The target is the ATP-dependent Clp protease adapter protein ClpS from Rhizobiaceae.

Target sequence: MANDTTLKPTTKPKLERPKLYKVMLLNDDYTPREFVIMVLKAVFRMSEEAGYRVMMTAHKMGTSVVMVAAKDIAETKAQEAVDLAKAADFPLMFITEPEE

Starting antibody Fv, numbered sequentially along each chain: VH: EVQLQQSGAELVKPGASVKLSCKASGYNFSSRHMHWVKQRPGRGLEWIGRIYPYNGDTKYNLKFKSKATLTVDKPSSTAYMQLSSLTSEDSAVYYCARLLNQFPRVFAYWGQGTTLTVSS VL: QAVVTQESALTTSPGETVTLTCRSSTGAITTSSYVNWVQEKPRHLFTGLIGGDFSRVPGVPARFSGSLIGNKAALTITGAQTEDEAIYFCALLTVRITVFGGGTKLTVL

The predicted pose of the binder on its target:
Amino acid sequence: MANDTTLKPTTKPKLERPKLYKVMLLNDDYTPREFVIMVLKAVFRMSEEAGYRVMMTAHKMGTSVVMVAAKDIAETKAQEAVDLAKAADFPLMFITEPEE
Amino acid sequence: EVQLQQSGAELVKPGASVKLSCKASGYNFSSRHMHWVKQRPGRGLEWIGRIYPYNGDTKYNLKFKSKATLTVDKPSSTAYMQLSSLTSEDSAVYYCARLLNQFPRVFAYWGQGTTLTVSS
Amino acid sequence: QAVVTQESALTTSPGETVTLTCRSSTGAITTSSYVNWVQEKPRHLFTGLIGGDFSRVPGVPARFSGSLIGNKAALTITGAQTEDEAIYFCALLTVRITVFGGGTKLTVL
């Protein structure tokens, strides 16, 4: 008995999707609010209102999720943000963690 | 409420090392820098350095870079400062301290201090 | 390296206004210097007073205020109280520089 898959099956290949990663903003006591919001807008394309909420979440909780993306995108965006902070001599830190 | 509880007084001989501790409570220990400050009578306060417990990143006053080593133990919410090659100049009261936040940026939380006496 | 200089001692009376100053060897103190003020009372009791944005730590009496005067930072106590007798430290708190001044002993007679 042959498998009949010659007709246009609608089966999607069962691909394991790339593991997603969170980019996390870490709280710090040195970086001005305006700079944090500027980075969130410039690198992560946030509105000013969304940036403020993310910043305040990090302030209250210690960390805040900024975005979720494939590993290479998450790491690239986190590094762009960290590089902007280094250029301005601030200890502002973004890290990546797997999304569970 | 934020509390910083430091270890008890130490009496040590010159040339030894000592490890002072600062146990934090009432906040997310990993998310805030811990600072260390030295006070000798009549000499005011000297900033020793800071550590960010989340990743262990440190920054030292150049004067103390070869004297002090800052570490943390995150599970116990405890910061440590090891002082090496002790001399009488290291006799002082040592504080851990934390900033309130960035607004206002001020040393608002202080441990009670640990008196270190280096005596031959 | 930066040296932060304060008056070594000042004397005032209850009800008087007194101003303590803080100067940096590296140049004018500005809002980018993030000067903060702390009070030390006997038995090593440290209290944060004023942050670099001149806001008061919650619970600090309104008689304490921070400002810039010329090239210096200033802590003003408007209507000094006898319990204000203490040692007052300023500190620079930038990401690069954390330096305390020598402290000002304020006597209230």

All structures and binding outcomes here were predicted by computation rather than measured.

In the first step, swapping in heavy Q102R, in CDR-H3, gave a stronger predicted binder. The glutamine had rested against target D29 and P32 and hydrogen bonded to the backbone of target T31 and R33. Arginine kept the bond to T31, added bonds to target N27 and the D28 backbone, and formed a salt bridge with D28. A long, positive side chain appeared to suit this acidic loop, and the variant became the baseline.

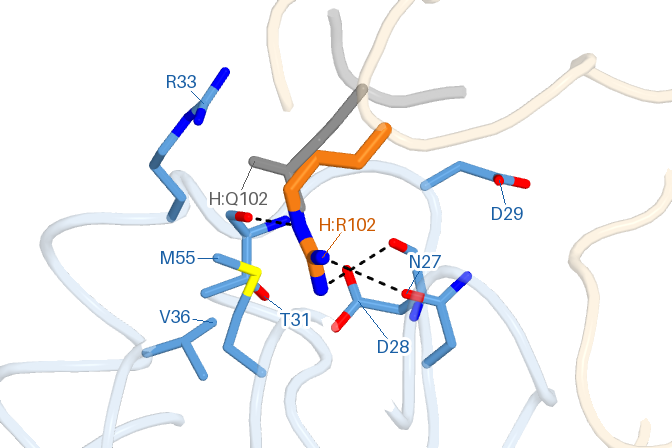
Heavy Q102R near target N27, D28, D29 and T31, with the old side chain gray, the new one orange and target residues blue. These views use one predicted model apiece and draw its polar contacts as dashes; some don't hold up in repeat predictions, and the text doesn't count them.

Relative to that baseline, the neighboring mutation heavy N101D made the predicted interaction weaker. Aspartate, like asparagine, hydrogen bonded to target N27 and H59, but it placed a negative charge close to target D29, and heavy R102 lost its bond to N27. Charge repulsion may have contributed in this setting. The mutation was set aside.

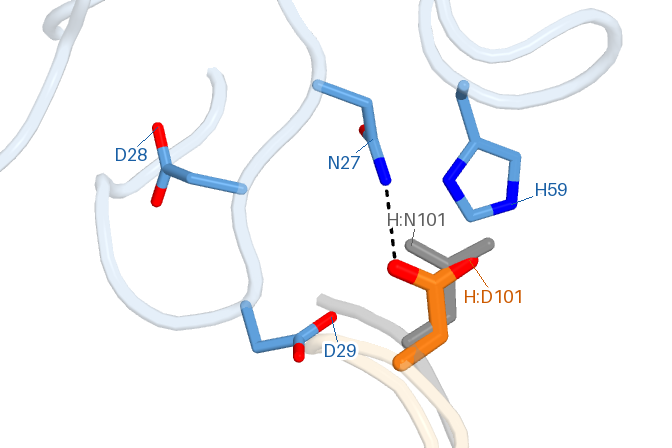
Heavy N101D with target N27, D28, D29 and H59.

The heavy R105M variant, also in CDR-H3, lost a great deal of predicted strength and was dropped. Arginine had hydrogen bonded to the backbone of target D29 and Y30 while lying against Y30. A methionine side chain cannot donate such bonds, but the variant could not be placed reliably on the target, so its contacts remained unknown.

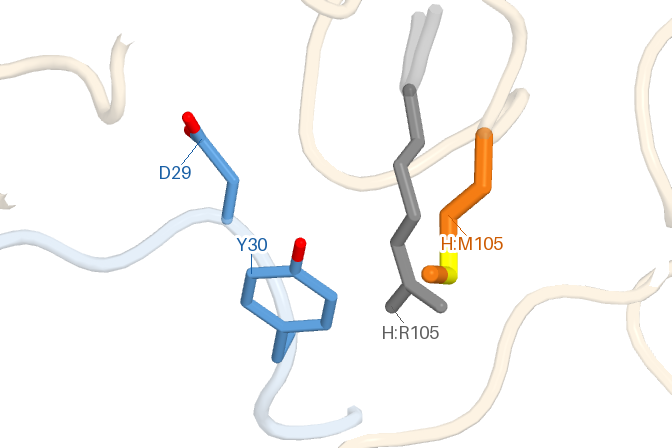
Heavy R105M with target D29 and Y30.

Heavy Y52A, in CDR-H2, probably left the antibody binding less tightly, according to the prediction. The tyrosine had only grazed target L26, N27, P91 and M93, and alanine made no lasting contact. The salt bridge from heavy R32 to target D29 also disappeared, so the larger residue may have supported its neighbors. The baseline stood.

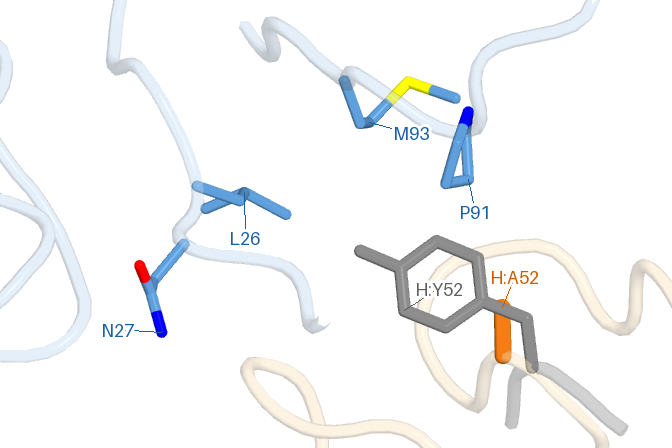
Heavy Y52A with target L26, N27, P91 and M93.

When heavy N101D and heavy P104I were assessed together, the variant was predicted to bind more strongly than the baseline. This time heavy D101 simply lay against target H59, without the asparagine's hydrogen bonds or a close approach to target D29. Neither proline nor isoleucine at heavy 104 touched the target steadily. Since N101D alone had hurt, replacing the proline may have let CDR-H3 settle differently, although P104I was never tested alone. Both mutations were carried forward.

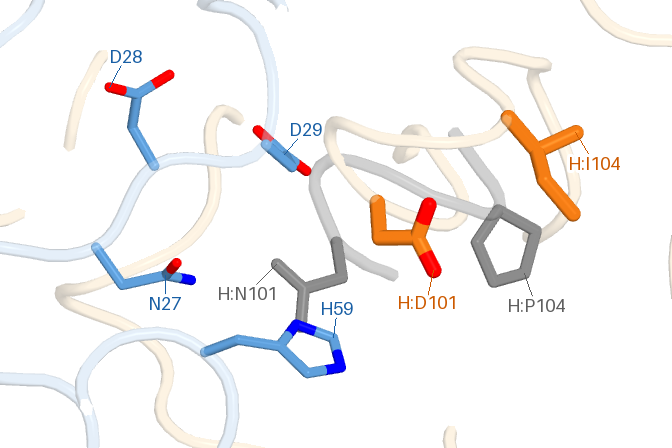
Heavy N101D and P104I with target N27, D28, D29 and H59.

Swapping in heavy R102K and light L93G produced a much weaker predicted binder. Lysine retained the positive charge and a bond to the target D28 backbone, and bonded to target N27, but it lost the salt bridge and the arginine's reach to target R33, V36 and M55. Glycine in CDR-L3 removed the leucine's contact with target Y30. Either loss could have mattered, and neither mutation was kept.

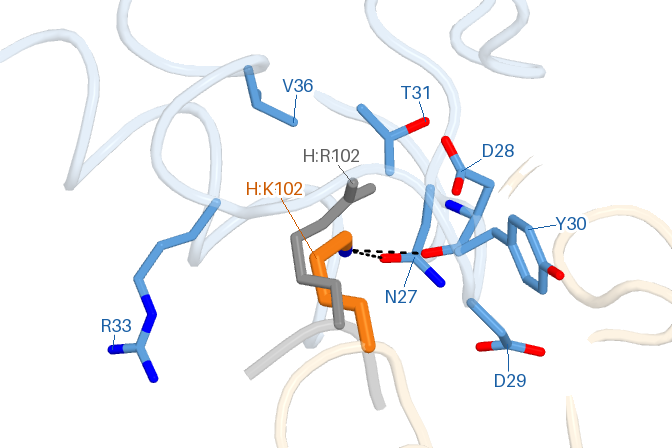
Heavy R102K with target N27, D28, D29, T31, R33 and V36.

Compared with the baseline, heavy Y52I made the modelled interaction neither clearly stronger nor weaker. Tyrosine here had bonded to the target N27 backbone and rested on target D28, whereas isoleucine only brushed target P91. Considering the alanine result, some bulk seemed to matter more than those particular contacts. The tyrosine stayed.

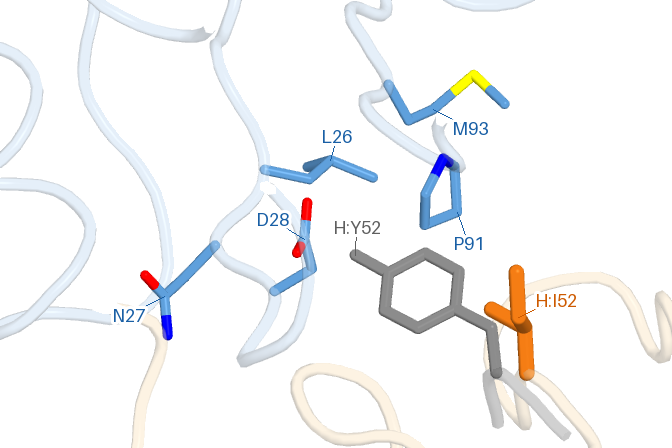
Heavy Y52I with target L26, N27, D28, P91 and M93.

The predicted interaction of the heavy R105S variant fell far below the baseline. Arginine had bonded to the target Y30 backbone and pressed against target P32, while the short serine hardly reached target D29. With methionine also failing, the position appeared to need both length and a hydrogen-bonding tip, and arginine was retained.

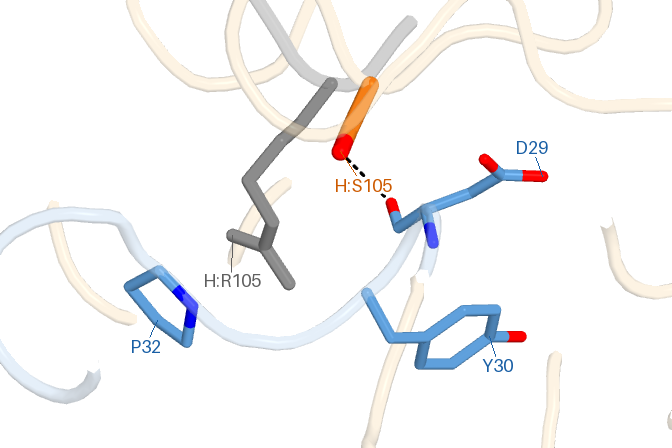
Heavy R105S with target D29, Y30 and P32.

Heavy R102P was expected to leave the antibody binding far less tightly. Proline touched target D29 and H59, but it had no donor group to replace the arginine's backbone bonds to target D28 and T31, and no charge for the salt bridge. Its ring may also have constrained CDR-H3. It was discarded.

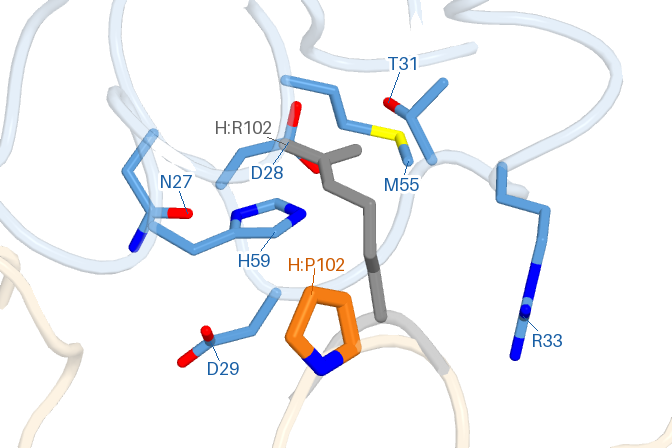
Heavy R102P with target D28, D29, T31 and H59.

Assessed next, the heavy L99I variant was predicted to bind about as strongly as the baseline. Both side chains at this CDR-H3 position sat against target D29 and Y30, so moving the branch point apparently mattered little. Nearby contacts shifted without a net benefit, and leucine remained.

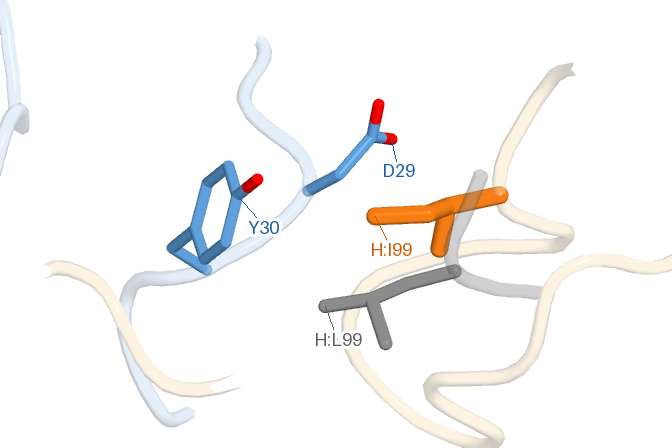
Heavy L99I with target D29 and Y30.

Putting in heavy L99P gave a weaker predicted binder. Proline still touched target D29 but no longer reached target Y30, and new contacts to Y30 from heavy H35 and light V95 did not appear to compensate. The position seemed to prefer a hydrophobic side chain large enough to meet both residues. The baseline was unchanged.

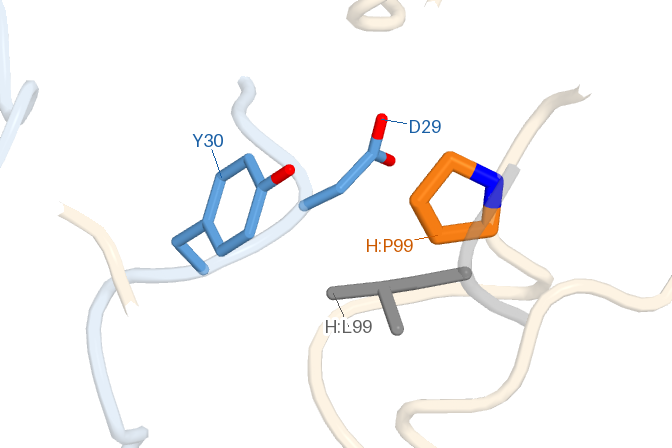
Heavy L99P with target D29 and Y30.

Relative to the baseline, heavy S31R in CDR-H1 left the computed interaction about the same. Serine had touched target N27, and arginine lay against target L26 instead. Its charge found no partner, which may explain why the extra length brought no gain. It was not adopted.

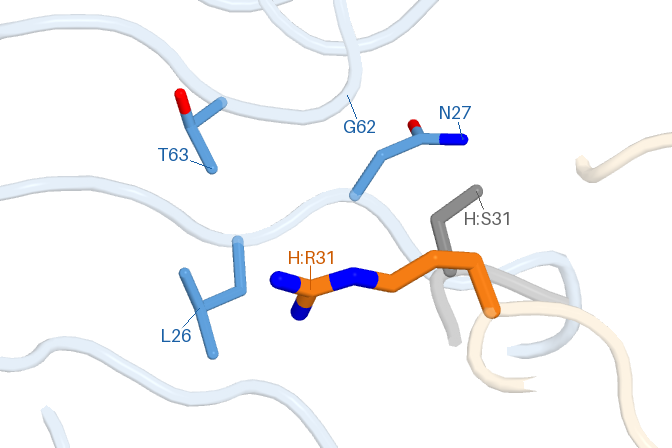
Heavy S31R with target L26, N27, G62 and T63.

The heavy R102N variant lost much of the baseline's predicted strength and was rejected. Asparagine preserved the bonds to the backbone of target D28 and T31, but lacked the salt bridge and did not extend to target R33, V36 or M55. Those backbone bonds thus seemed insufficient without arginine's charge and reach.

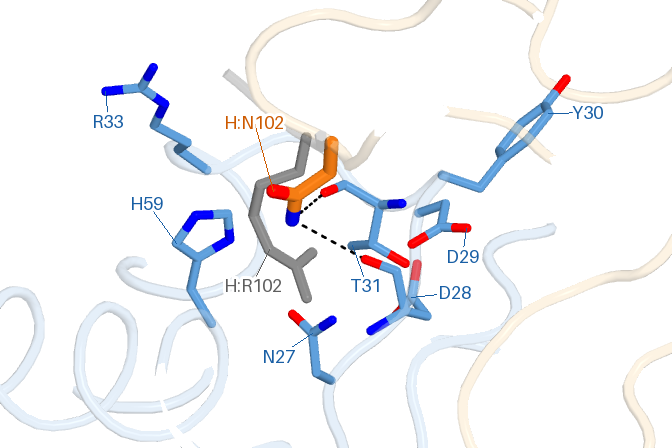
Heavy R102N with target D28, D29, T31 and R33.

Heavy S31F was predicted to leave the antibody binding far more tightly. Where serine had met only target N27, phenylalanine spread across target L26, N27, G62 and T63, and its backbone hydrogen bonded to N27. A broad, nonpolar ring probably covered this patch of strand and loop better than the small serine or the flexible, charged arginine. This became the baseline.

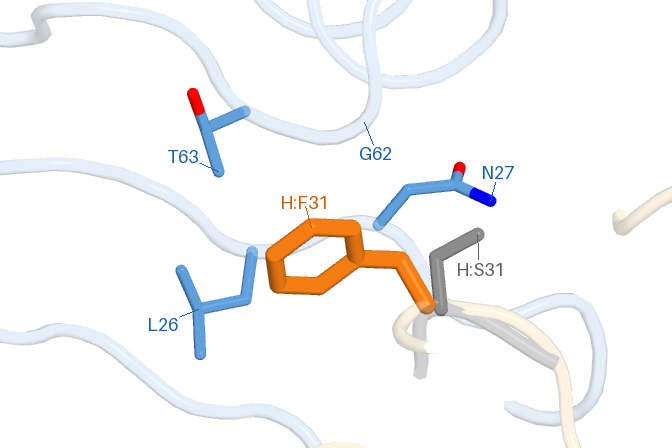
Heavy S31F with target L26, N27, G62 and T63.

The variant combining heavy S30N, light F54N and light L93I was computed to bind more strongly than the baseline. Heavy 30 in CDR-H1 and light 54 in CDR-L2 made no lasting target contact before or after, and light I93 touched target Y30 less than leucine had. Elsewhere, hydrogen bonds appeared from heavy N28 to the target M61 backbone, heavy R32 to target H59, and heavy R50 to target Y30. The gain may have been indirect and could not be assigned to any one mutation. All three were kept.

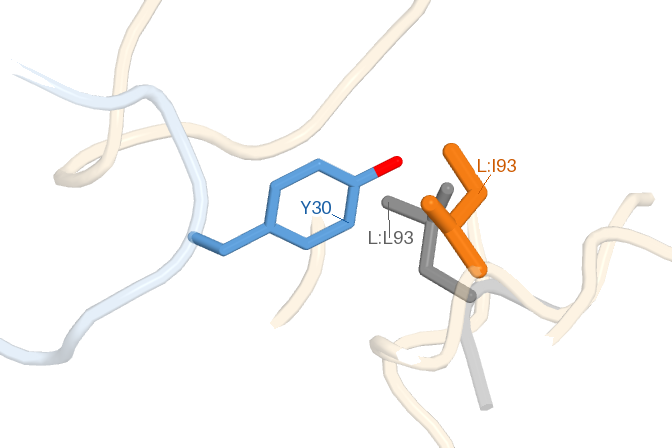
Light L93I beside target Y30, with the old binder laid onto the new pose.

Swapping in heavy Y52F while reverting light I93L made a weaker predicted binder. Phenylalanine, lacking the hydroxyl, rested on target D28 without the bond to the target N27 backbone, and leucine regained contact with target Y30. Heavy R32 also lost its salt bridge to target D29. Because isoleucine had been tolerated at heavy 52, the missing hydroxyl was not a sure explanation. Neither mutation was retained.

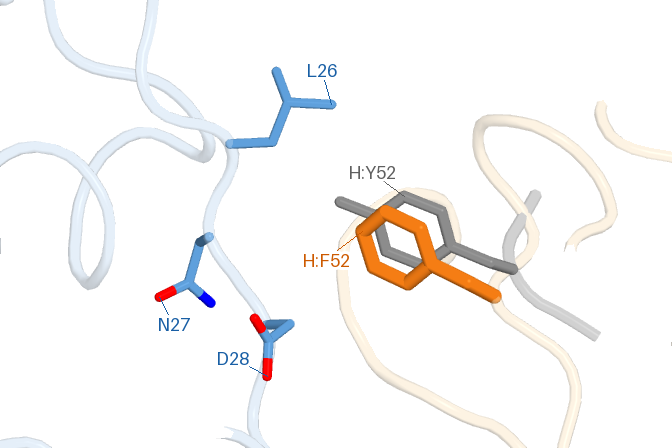
Heavy Y52F with target L26, N27 and D28.

Against the baseline, heavy H33N, heavy R102F and light T94Y together made the predicted interaction much weaker. Heavy N33 in CDR-H1 added a bond to target D29 but gave up the histidine's contact with target Y30, which light 94 only skimmed as either residue. Heavy F102 lay against target D29, M55 and H59, with none of the arginine's hydrogen bonds or its salt bridge. That loss fitted the earlier results at heavy 102, though the other mutations may have contributed. The set was dropped.

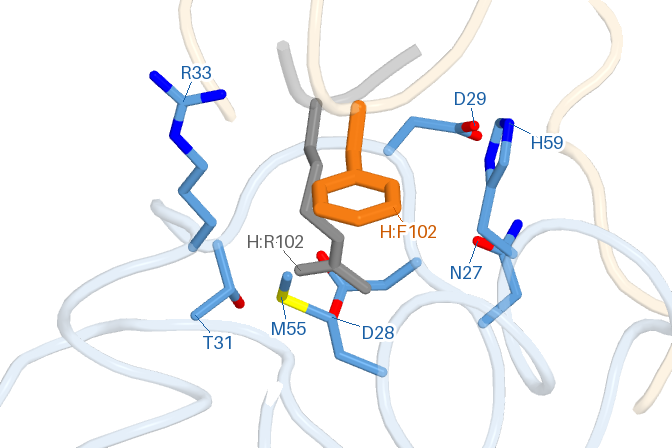
Heavy R102F with target N27, D28, D29, T31, M55 and H59.

The heavy Y54I variant, in CDR-H2, lost predicted strength and was not kept. Tyrosine had covered target L26 and I95, both in strands, whereas isoleucine only grazed L26. Being hydrophobic was apparently not enough without the ring's reach.

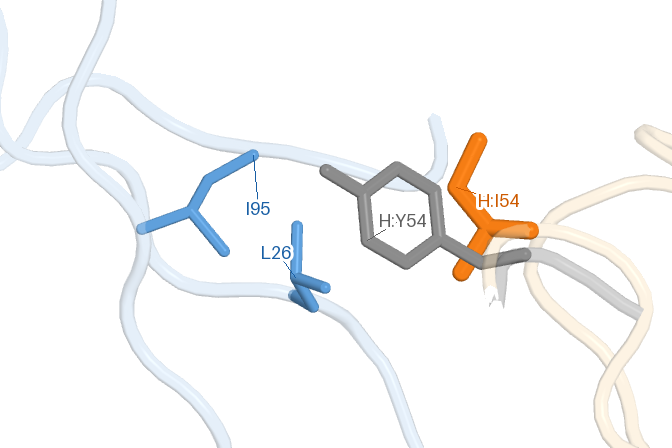
Heavy Y54I with target L26 and I95.

The best design carried heavy S30N, S31F, N101D, Q102R and P104I, with light F54N and L93I. It had a confidently modelled interface and was predicted to bind far more strongly than the starting antibody.

Final sequence: VH: EVQLQQSGAELVKPGASVKLSCKASGYNFNFRHMHWVKQRPGRGLEWIGRIYPYNGDTKYNLKFKSKATLTVDKPSSTAYMQLSSLTSEDSAVYYCARLLDRFIRVFAYWGQGTTLTVSS VL: QAVVTQESALTTSPGETVTLTCRSSTGAITTSSYVNWVQEKPRHLFTGLIGGDNSRVPGVPARFSGSLIGNKAALTITGAQTEDEAIYFCALITVRITVFGGGTKLTVL

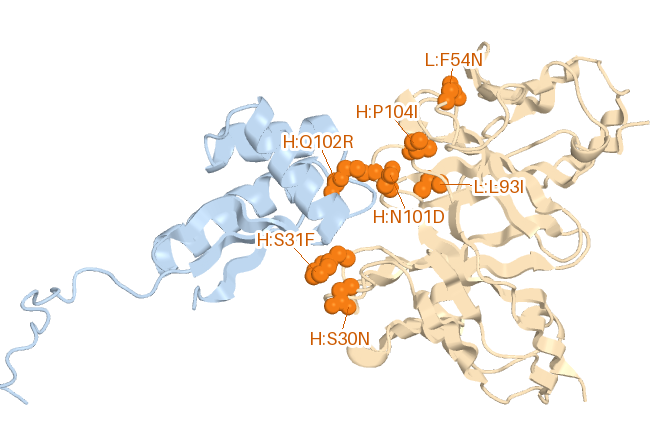
The final complex, with the target pale blue, the binder pale orange and side chains that differ from the start as orange spheres.

Overall, the predictions favored a binder that met the acidic target loop from N27 to P32 with long, positive hydrogen-bond donors. Heavy R102 paired with target D28 and the loop backbone, and heavy R105 held target Y30. Every variant that replaced either arginine fared far worse. The predictions also favored aromatic rings at heavy 31 and 54, over target L26 and the nearby G62, T63 and I95, along with leucine or isoleucine at heavy 99 and some bulk at heavy 52.

In the final model, heavy R32 and light R96 formed salt bridges with target D29 and D89, and heavy F103 lay against the helical target residues R33, M55, M56 and H59, though none of these binder positions was varied. The predictions argued against proline at heavy 99 or 102, against shrinking heavy 52 or 54 to alanine or isoleucine respectively, and against aspartate at heavy 101 unless heavy P104I accompanied it.